Q: How can a helical binder cover the nonpolar side chains on a bacterial bleomycin resistance protein while accommodating the charges and loop backbone among them?

The target is: MTETFTAVPILRIFDEATALAFYRDFLGFVIDWRHQTGDQGPVYLQISRNGMRLHLTGHHGDCTPGSTVFVAATGLAAYHADLTAKDYPFNRPGLEPAPWGGMVMEVTDPFANRLRFWEEETQK

The starting minibinder, of 87 residues, is: GEVEEIRKWIKILKKIAALLEDDEEVRELAQVIIQLFQQYIENVRRAGDDDEDRKELEFQLNNMRLMFDVFMKYIRKNFPEEYRLLQ

Predicted starting complex, target first:
């Protein structure tokens, strides 16, 4: 019996519009589905981009705020160029060599969560 | 300047953490935000003279303002009594 598991990180958000400006409009995630308790209650969303899925929660207590997600990536230089070309005034990530090899781009969202993208060196 | 404004926000965040000490989520978020703000102050002290360093500090400051505003909006909505005591 061989189990298959896929992890989906859950990140705490405190304002939906601010989250979507960062994740959808800046980082280029799409909204897969959205749930909201009533008209004014907390939201819970799944977002995704190119095989990566995240949940964004407005619910108190679902997770600890200020989490970091490590993301293994390919095509990171092109993605970095796309982000740099946008007019998002609250974040302009750098693309730097990692001490362990490869390249790293880290972004901090408006809720103190971080996505740390890393692309392995292409030398084989 | 901008460093003094950040120091004022740190004081407010510490007051929130004390007023809402029984709310683990609020206390932990306040502490994380304080650490990020303290890092910004250090980044200003260590910044070089070139335009890229100044632009990077502008983005960091903009992010911290947004982060503070969003957090304060959340506190005002969900903890109005404690928010009033910050005035």
């Amino acid at each position: 019996m061989t189990e298959t598991f896929t992890a989906v990180p859950i990140l705490r958000i405190f304002d939906e519009a601010t989250a979507l400006a960062f994740y959808r409009d800046f980082l280029g995630f799409v909204i897969d589905w959205r749930h909201q308790t009533g008209d004014q209650g907390p939201v819970y969303l799944q977002i995704s981009r190119n095989g990566m899925r995240l949940h964004l929660t407005g619910h108190h207590g679902d997770c600890t705020p200020g989490s970091t997600v490590f993301v293994a990536a390919t095509g990171l230089a092109a993605y970095h160029a796309d982000l740099t070309a946008k007019d998002y005034p609250f974040n302009r990530p750098g693309l730097e060599p990692a001490p362990w090899g490869g390249m790293v781009m880290e972004v901090t969202d408006p809720f103190a969560n971080r996505l740390r993208f890393w692309e392995e060196e292409t030398q084989k | 300047g901008e460093v003094e404004e950040i120091r004022k926000w740190i004081k407010i965040l510490k007051k929130i953490a004390a007023l809402l000490e029984d709310d683990e989520e609020v206390r932990e978020l306040a502490q994380v935000i304080i650490q990020l703000f303290q890092q910004y102050i250090e980044n200003v002290r260590r910044a070089g003279d070139d335009d890229e360093d100044r632009k990077e500090l502008e983005f960091q400051l903009n992010n911290m303002r947004l982060m503070f505003d969003v957090f304060m909006k959340y506190i005002r909505k969900n903890f109005p009594e404690e928010y009033r005591l910050l005035q």

A: It has to fit the surface closely without burying polar groups unpaired. The structures and binding effects discussed here may be plausible, but all are computed rather than measured. The binder meets the site mainly through helices 2 and 3. Each candidate is compared with the baseline, the best design so far, and residues are the binder's unless assigned to the target.

Q: If F59Y+L66Y were made, would binding suffer?

A: Yes, predicted binding suffers badly. In helix 3, Phe59 lies against target Pro89, Asn91 and Arg92, and tyrosine loses the asparagine. Tyr66 keeps leucine's contacts with target Thr18, Phe90 and Pro110, but Val70 loses target Phe14. The larger ring at 66 may crowd the interface, though neither mutation is tested alone.

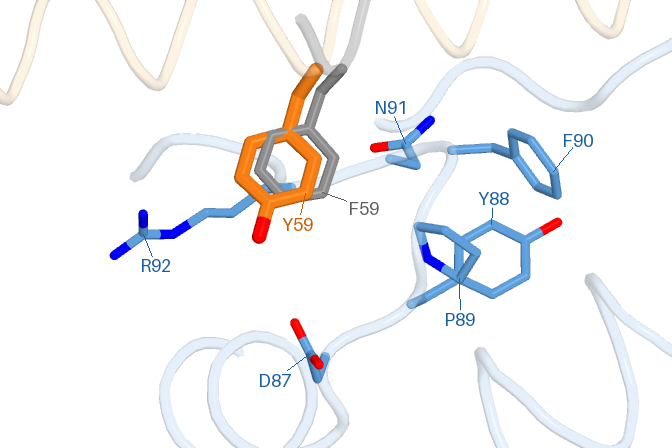
F59Y beside target Pro89, Asn91 and Arg92, with the old side chain gray, the new one orange and target residues blue. Dashes in these pictures mark polar contacts in a single prediction; the description keeps to bonds found in a majority of the models.

Q: For L29F+D51A+N63F+R84E, which way does binding move?

A: Neither way appreciably, by prediction, so the starting design stays. In helix 2, Phe29 keeps leucine's contact with target Phe14 and trades target Pro65 for Phe111. Phe63 gives up asparagine's hydrogen bond to the target Thr108 backbone and rests on target Phe90, Thr108, Asp109 and Pro110. Positions 51 and 84 make no lasting contact. Gains and losses may cancel.

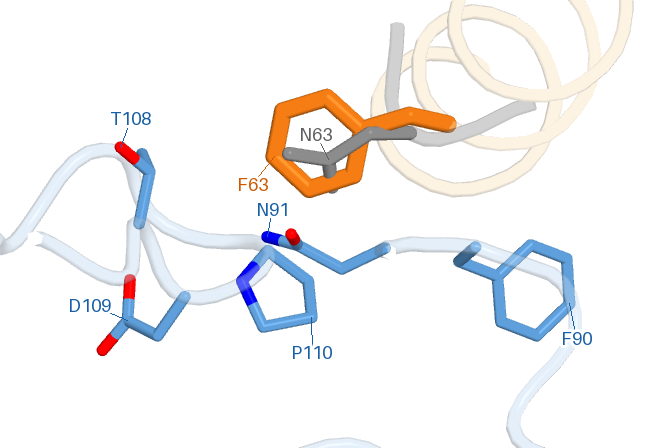
N63F with target Phe90, Thr108, Asp109 and Pro110.

Q: Should L29F+N63M go into affinity maturation?

A: Yes, it is predicted to boost binding and becomes the baseline. Phe29 adds target Phe111 while keeping Phe14 and Pro65. Met63 exchanges the backbone hydrogen bond for packing against target Phe90, Asp109 and Pro110, and Phe59 also gains target Phe90. Flexible methionine may fit here better than a rigid ring, although the previous candidate differs elsewhere too.

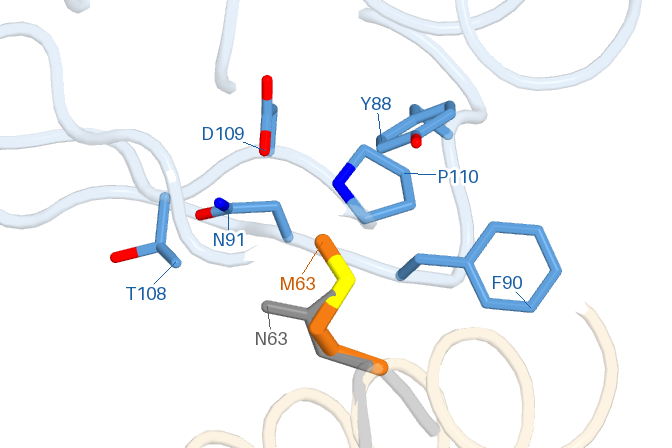
N63M with target Phe90, Asp109 and Pro110.

Q: How would you characterise E25H+F29R+K55L+F59Y?

A: Strongly unfavourable for predicted binding. In helix 2, His25 loses glutamate's salt bridge to target Arg12 and hydrogen-bonds to the target backbone at Cys63 instead of Gly61. Arg29 puts a charge against nonpolar target Phe14, Pro65 and Phe111, which is plausibly costly. Leu55 leans on target Arg92, which lysine only grazes, and Tyr59 keeps phenylalanine's partners.

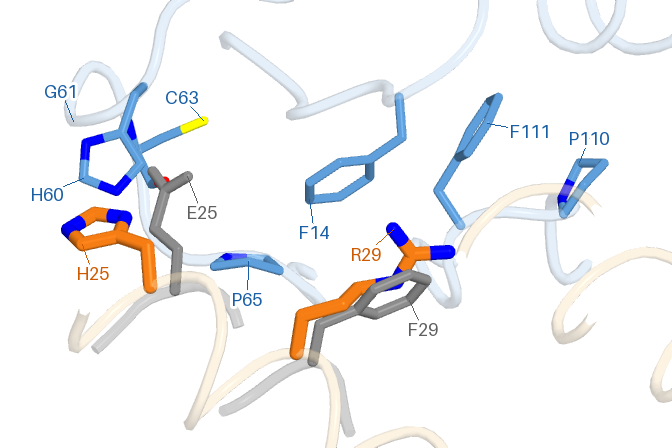
E25H and F29R with target Phe14, His60, Cys63 and Phe111.

Q: Would swapping the baseline for K8E+D51A+F59Y+M67Q improve our hit?

A: No, it is computed to be a lateral change. In helix 3, Gln67 keeps methionine's contact with target Pro110 and adds a hydrogen bond to the target Asp109 backbone, while Tyr59 loses target Phe90. Positions 8 and 51 stay off the interface. The new bond may only repay the cost of taking an amide out of water.

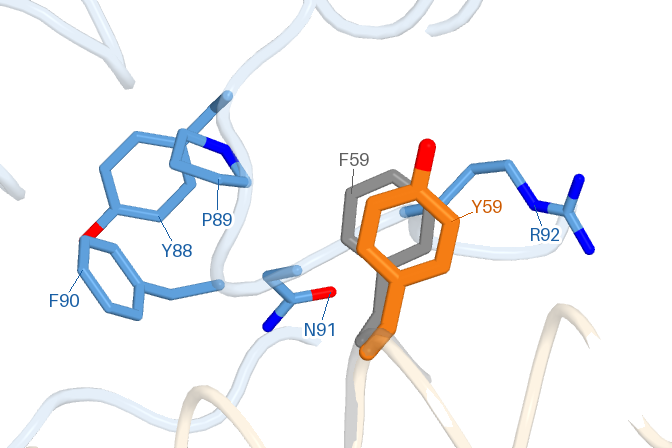
F59Y beside target Pro89, Phe90 and Arg92.

Q: Would binding suffer with E25I+F29Y+F59W+N62S?

A: Yes, it is expected to weaken. Ile25 touches target His60 and Thr64 but cannot make glutamate's bonds to target Arg12 and Gly61. Tyr29 and Trp59 retain the old partners, and Ser62, like asparagine, hydrogen-bonds to the target Pro89 backbone. Position 25 shows the clearest change in contacts, but that does not establish it as the cause.

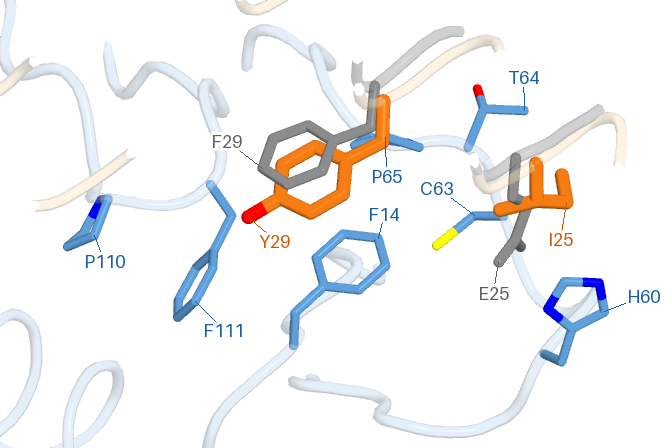
E25I and F29Y with target Phe14, His60, Thr64 and Phe111.

Q: In which direction does E28D+I33T+F59M+L66V take binding?

A: Downward, in the prediction. Where Phe59 spans the target loop from Pro89 to Arg92, methionine reaches only the arginine. Val66 keeps target Phe90 but loses Thr18 and Pro110. Asp28 loses glutamate's faint touch on target Thr64 and Pro65, and position 33 has no lasting contact either way. Thinner packing along helix 3 is a likely explanation.

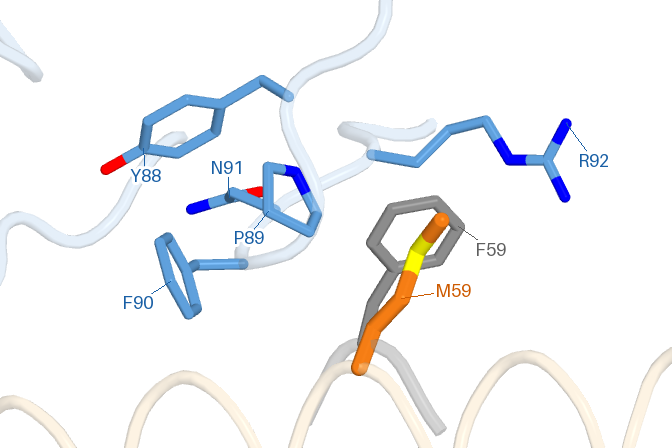
F59M beside the target loop from Tyr88 to Arg92.

Q: Does E21K+E28K+E56Q+F79Y belong in affinity maturation?

A: Yes, modelled binding improves, and this becomes the baseline. Lys28 in helix 2 settles against target Thr64 and Pro65, which glutamate only brushes. Val32 gains target Ala112, although Asp23 loses its hydrogen bond to target His60 and Phe29 loses target Pro65. Position 56 still just grazes target Arg92, and loop positions 21 and 79 remain off the interface. Lysine's longer reach may help, as may the more positive overall charge, but no mutation is isolated.

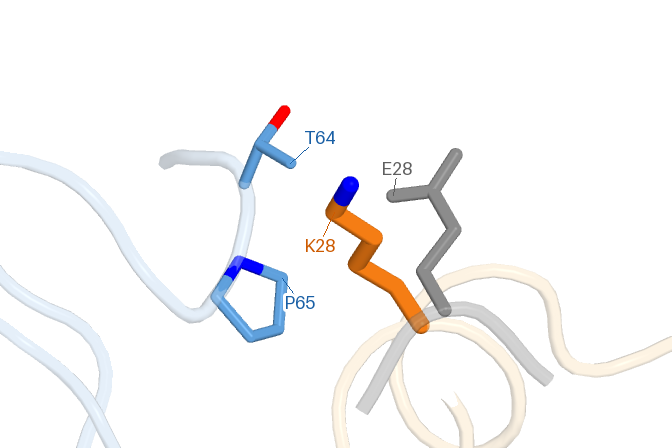
E28K with target Thr64 and Pro65.

Q: What is the effect of E25V+Q56E+M63Y+M67F?

A: Unfavourable: predicted binding suffers. Tyr63 adds hydrogen bonds to the target backbone at Thr108 and Asp109, and Phe67 reaches beyond target Pro110 to Phe111 and Ala112. However, Val25 lacks the salt bridge, Glu56 makes no lasting contact, Asn62 loses its backbone bond and Val70 loses target Phe14. The bulky rings may win their contacts by displacing the rest of helix 3.

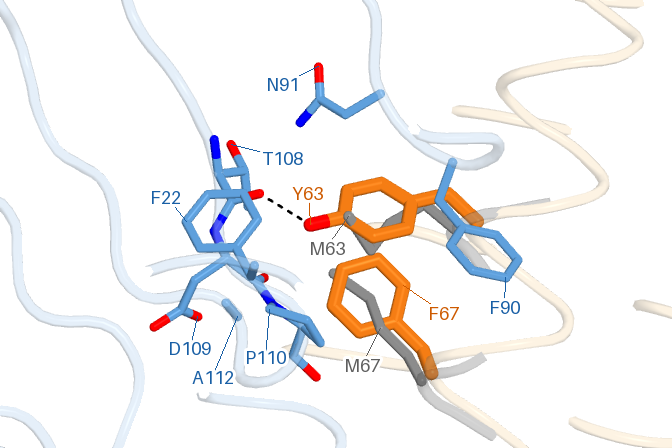
M63Y and M67F with target Phe90, Thr108, Asp109, Pro110 and Ala112.

Q: Would K8E+F29M+F59Y+M63F improve on the baseline?

A: No, it is a predicted setback. Met29 and Tyr59 keep the old partners, Phe63 adds target Thr108, and position 8 remains out of contact. Asp23 regains its bond to target His60, but Lys28 loses target Pro65 and Val32 loses target Ala112. The mutations at 29 and 63 may leave helix 2 less well seated.

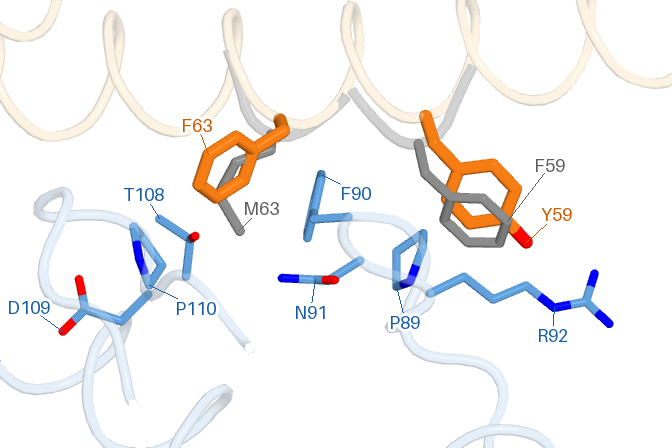
F59Y and M63F with target Phe90, Arg92, Thr108 and Pro110.

Q: If F29Y+F59D+V70T+Y74Q were made, would binding suffer?

A: Yes, the computed loss is large. Asp59 keeps only target Asn91 from the loop that phenylalanine covers. Further along helix 3, Thr70 trades target Phe14 for Asp15, and Gln74 replaces tyrosine's hydrogen bond to target Arg12 with one to the target Phe14 backbone. Tyr29 gains a bond to the target Phe111 backbone, but Lys28 loses its packing. The new polar contacts apparently cannot replace the nonpolar coverage.

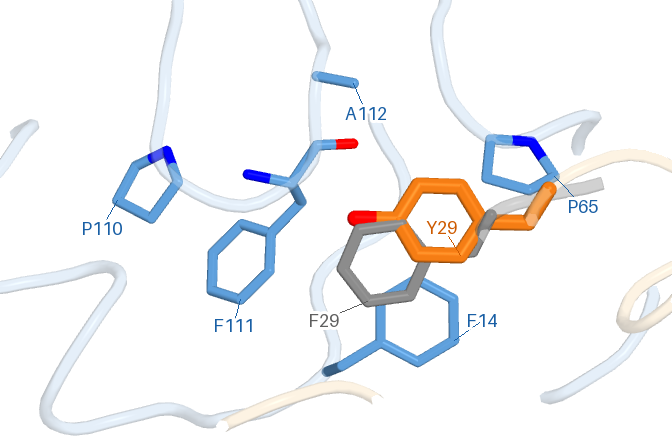
F29Y with target Phe14, Pro65 and Phe111.

Q: Which way does binding go with E25A+V32L?

A: No real shift is predicted, so the baseline stays. Ala25 gives up glutamate's contacts, including the salt bridge to target Arg12, and touches only target Thr64. Leu32 keeps target Ala112 and adds Pro65, while Asp23, Glu24 and Phe29 gain packing. Either the salt bridge contributes little or these gains compensate.

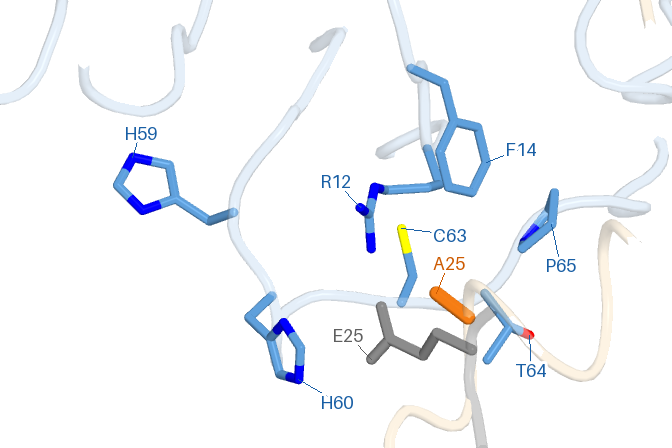
E25A with target Arg12, His60, Thr64 and Pro65.

Q: Should E25A+K28Q+L36G+F59Y go into affinity maturation?

A: It is optional, since modelled binding is about the same, and it is not carried forward. Ala25 again trades glutamate's contacts for target Thr64. Gln28 lies on target Thr64 and Pro65 as lysine does, Gly36 loses a marginal contact with target Ala112, and Tyr59 keeps the loop. This suggests that neither the salt bridge at 25 nor the charge at 28 is essential.

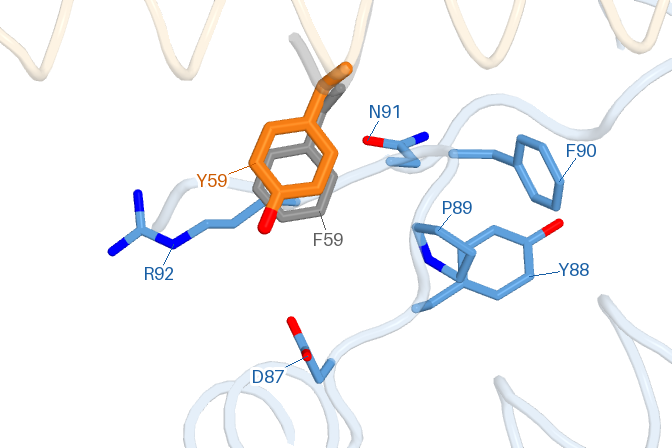
F59Y with target Pro89, Phe90, Asn91 and Arg92.

Q: How would you describe the effect of F29V+V70H?

A: Very unfavourable: predicted binding falls sharply. Val70 nestles among target Phe14, Thr18 and Phe111, whereas histidine touches only target Asp15. Val29 keeps target Phe14 but trades Phe111 for Pro65, and Lys28 and Val32 lose their contacts. Both mutations withdraw packing from the same aromatic patch, which probably explains the loss.

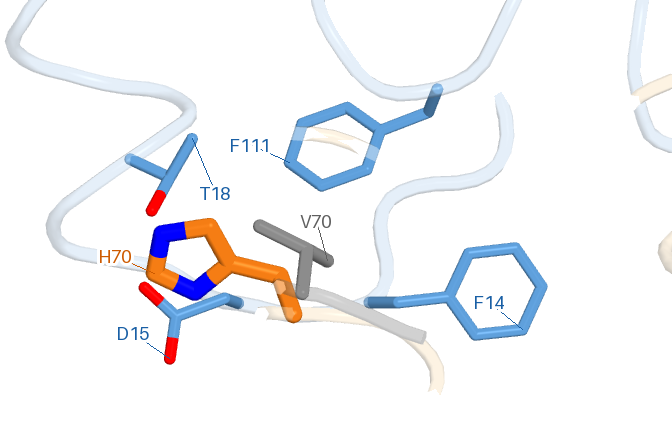
V70H with target Phe14, Asp15, Thr18 and Phe111.

Q: Would replacing the baseline with Q31L+F59Y improve our hit?

A: No, the prediction is a sideways step. Position 31 in helix 2 has no lasting contact before or after. Tyr59 loses target Phe90 but holds the rest of the loop, while Phe29 gains target Pro65 and Val32 loses target Ala112. The added hydroxyl seems tolerated without being useful.

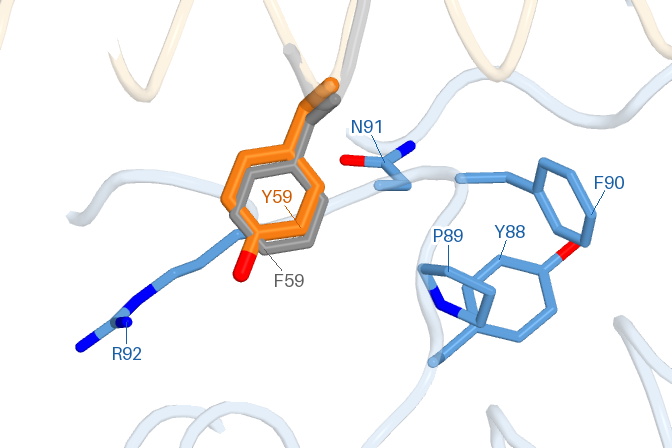
F59Y beside the target loop from Tyr88 to Arg92.

Q: Would E25D+F59Y+M63F+Y74F harm binding?

A: Yes, computed binding weakens. Asp25 preserves glutamate's polar bonds, and Phe63 adds target Thr108. Tyr59 hydrogen-bonds to target Arg92 but leaves Pro89 and Phe90. Phe74 still touches target Phe14, yet has no hydroxyl to bond with target Arg12. That missing bond, or the ring at 63, could be responsible.

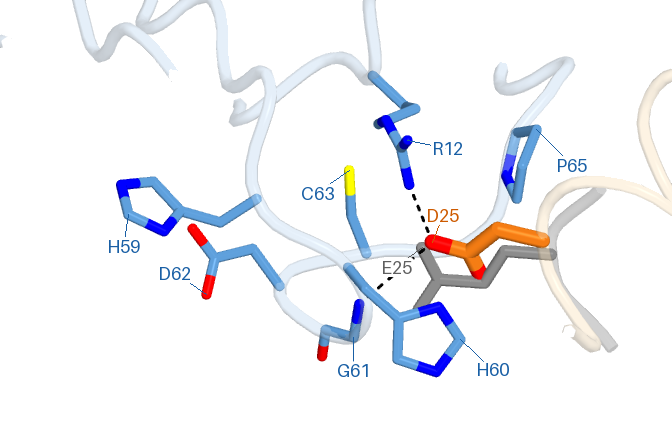
E25D with target Arg12, His60, Gly61 and Pro65.

Q: For D51A+E58Q+F59Y+K77E, what is the direction of any change?

A: Binding is predicted to hold steady, leaving the baseline in place. Glu77 loses lysine's hydrogen bond to the target Gln40 backbone, and Tyr59 loses target Phe90, while Gln56 gains a bond to the target Arg92 backbone. Positions 51 and 58 remain out of contact. The bond at 77 appears dispensable or replaceable.

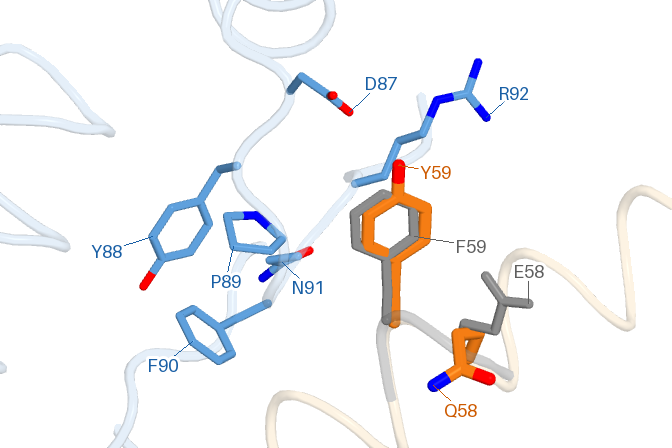
F59Y and E58Q with target Pro89, Phe90 and Arg92.

Q: Is E25F+K28M+M67Y+V70N worth taking into affinity maturation?

A: No, it is expected to undermine binding severely. The complex is too uncertain to describe, so new contacts cannot explain the result. The mutations replace residues facing target Arg12, Pro65, Pro110 and Phe14. Putting polar asparagine in Val70's largely nonpolar setting is one possible cause.

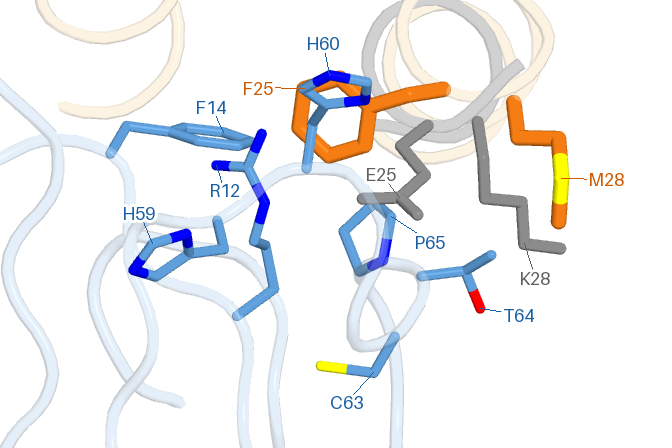
E25F and K28M with target Arg12, His60, Thr64 and Pro65.

Q: Which design comes out best overall?

A: The one combining L29F+N63M with E21K+E28K+E56Q+F79Y. Its interface is confidently modelled, and it is predicted to bind far better than the start.

Its sequence is: GEVEEIRKWIKILKKIAALLKDDEEVRKFAQVIIQLFQQYIENVRRAGDDDEDRKQLEFQLNMMRLMFDVFMKYIRKNYPEEYRLLQ

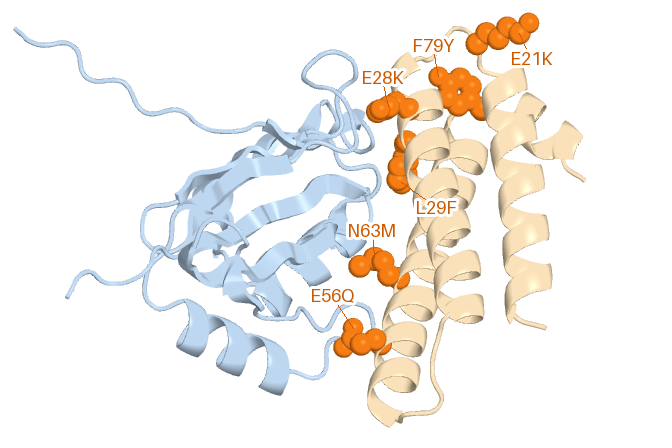
The final complex, with the target pale blue, the binder pale orange and side chains that differ from the start as orange spheres.

Q: What does this target want from a binder?

A: The predictions favour a well-fitted nonpolar centre, though grouped mutations make each assignment an inference. Phe29 and the compact Val70 cover target Phe14 and Phe111. Flexible Met63 and Leu66 cover target Phe90 and Pro110, and phenylalanine or tyrosine at 59 lies along the target loop from Pro89 to Arg92.

At the rim, they favour a long side chain such as lysine or glutamine at 28, and Tyr74 bonded to target Arg12. Lys73 pairs with target Asp15 but is never varied, while Glu25 can give way to alanine in the combinations tried.

They argue against polar residues at 70, arginine or valine at 29, nonaromatic residues at 59, and tyrosine or valine at 66. Rings at 63 and 67 are also best avoided, since they add contacts without a predicted gain in binding.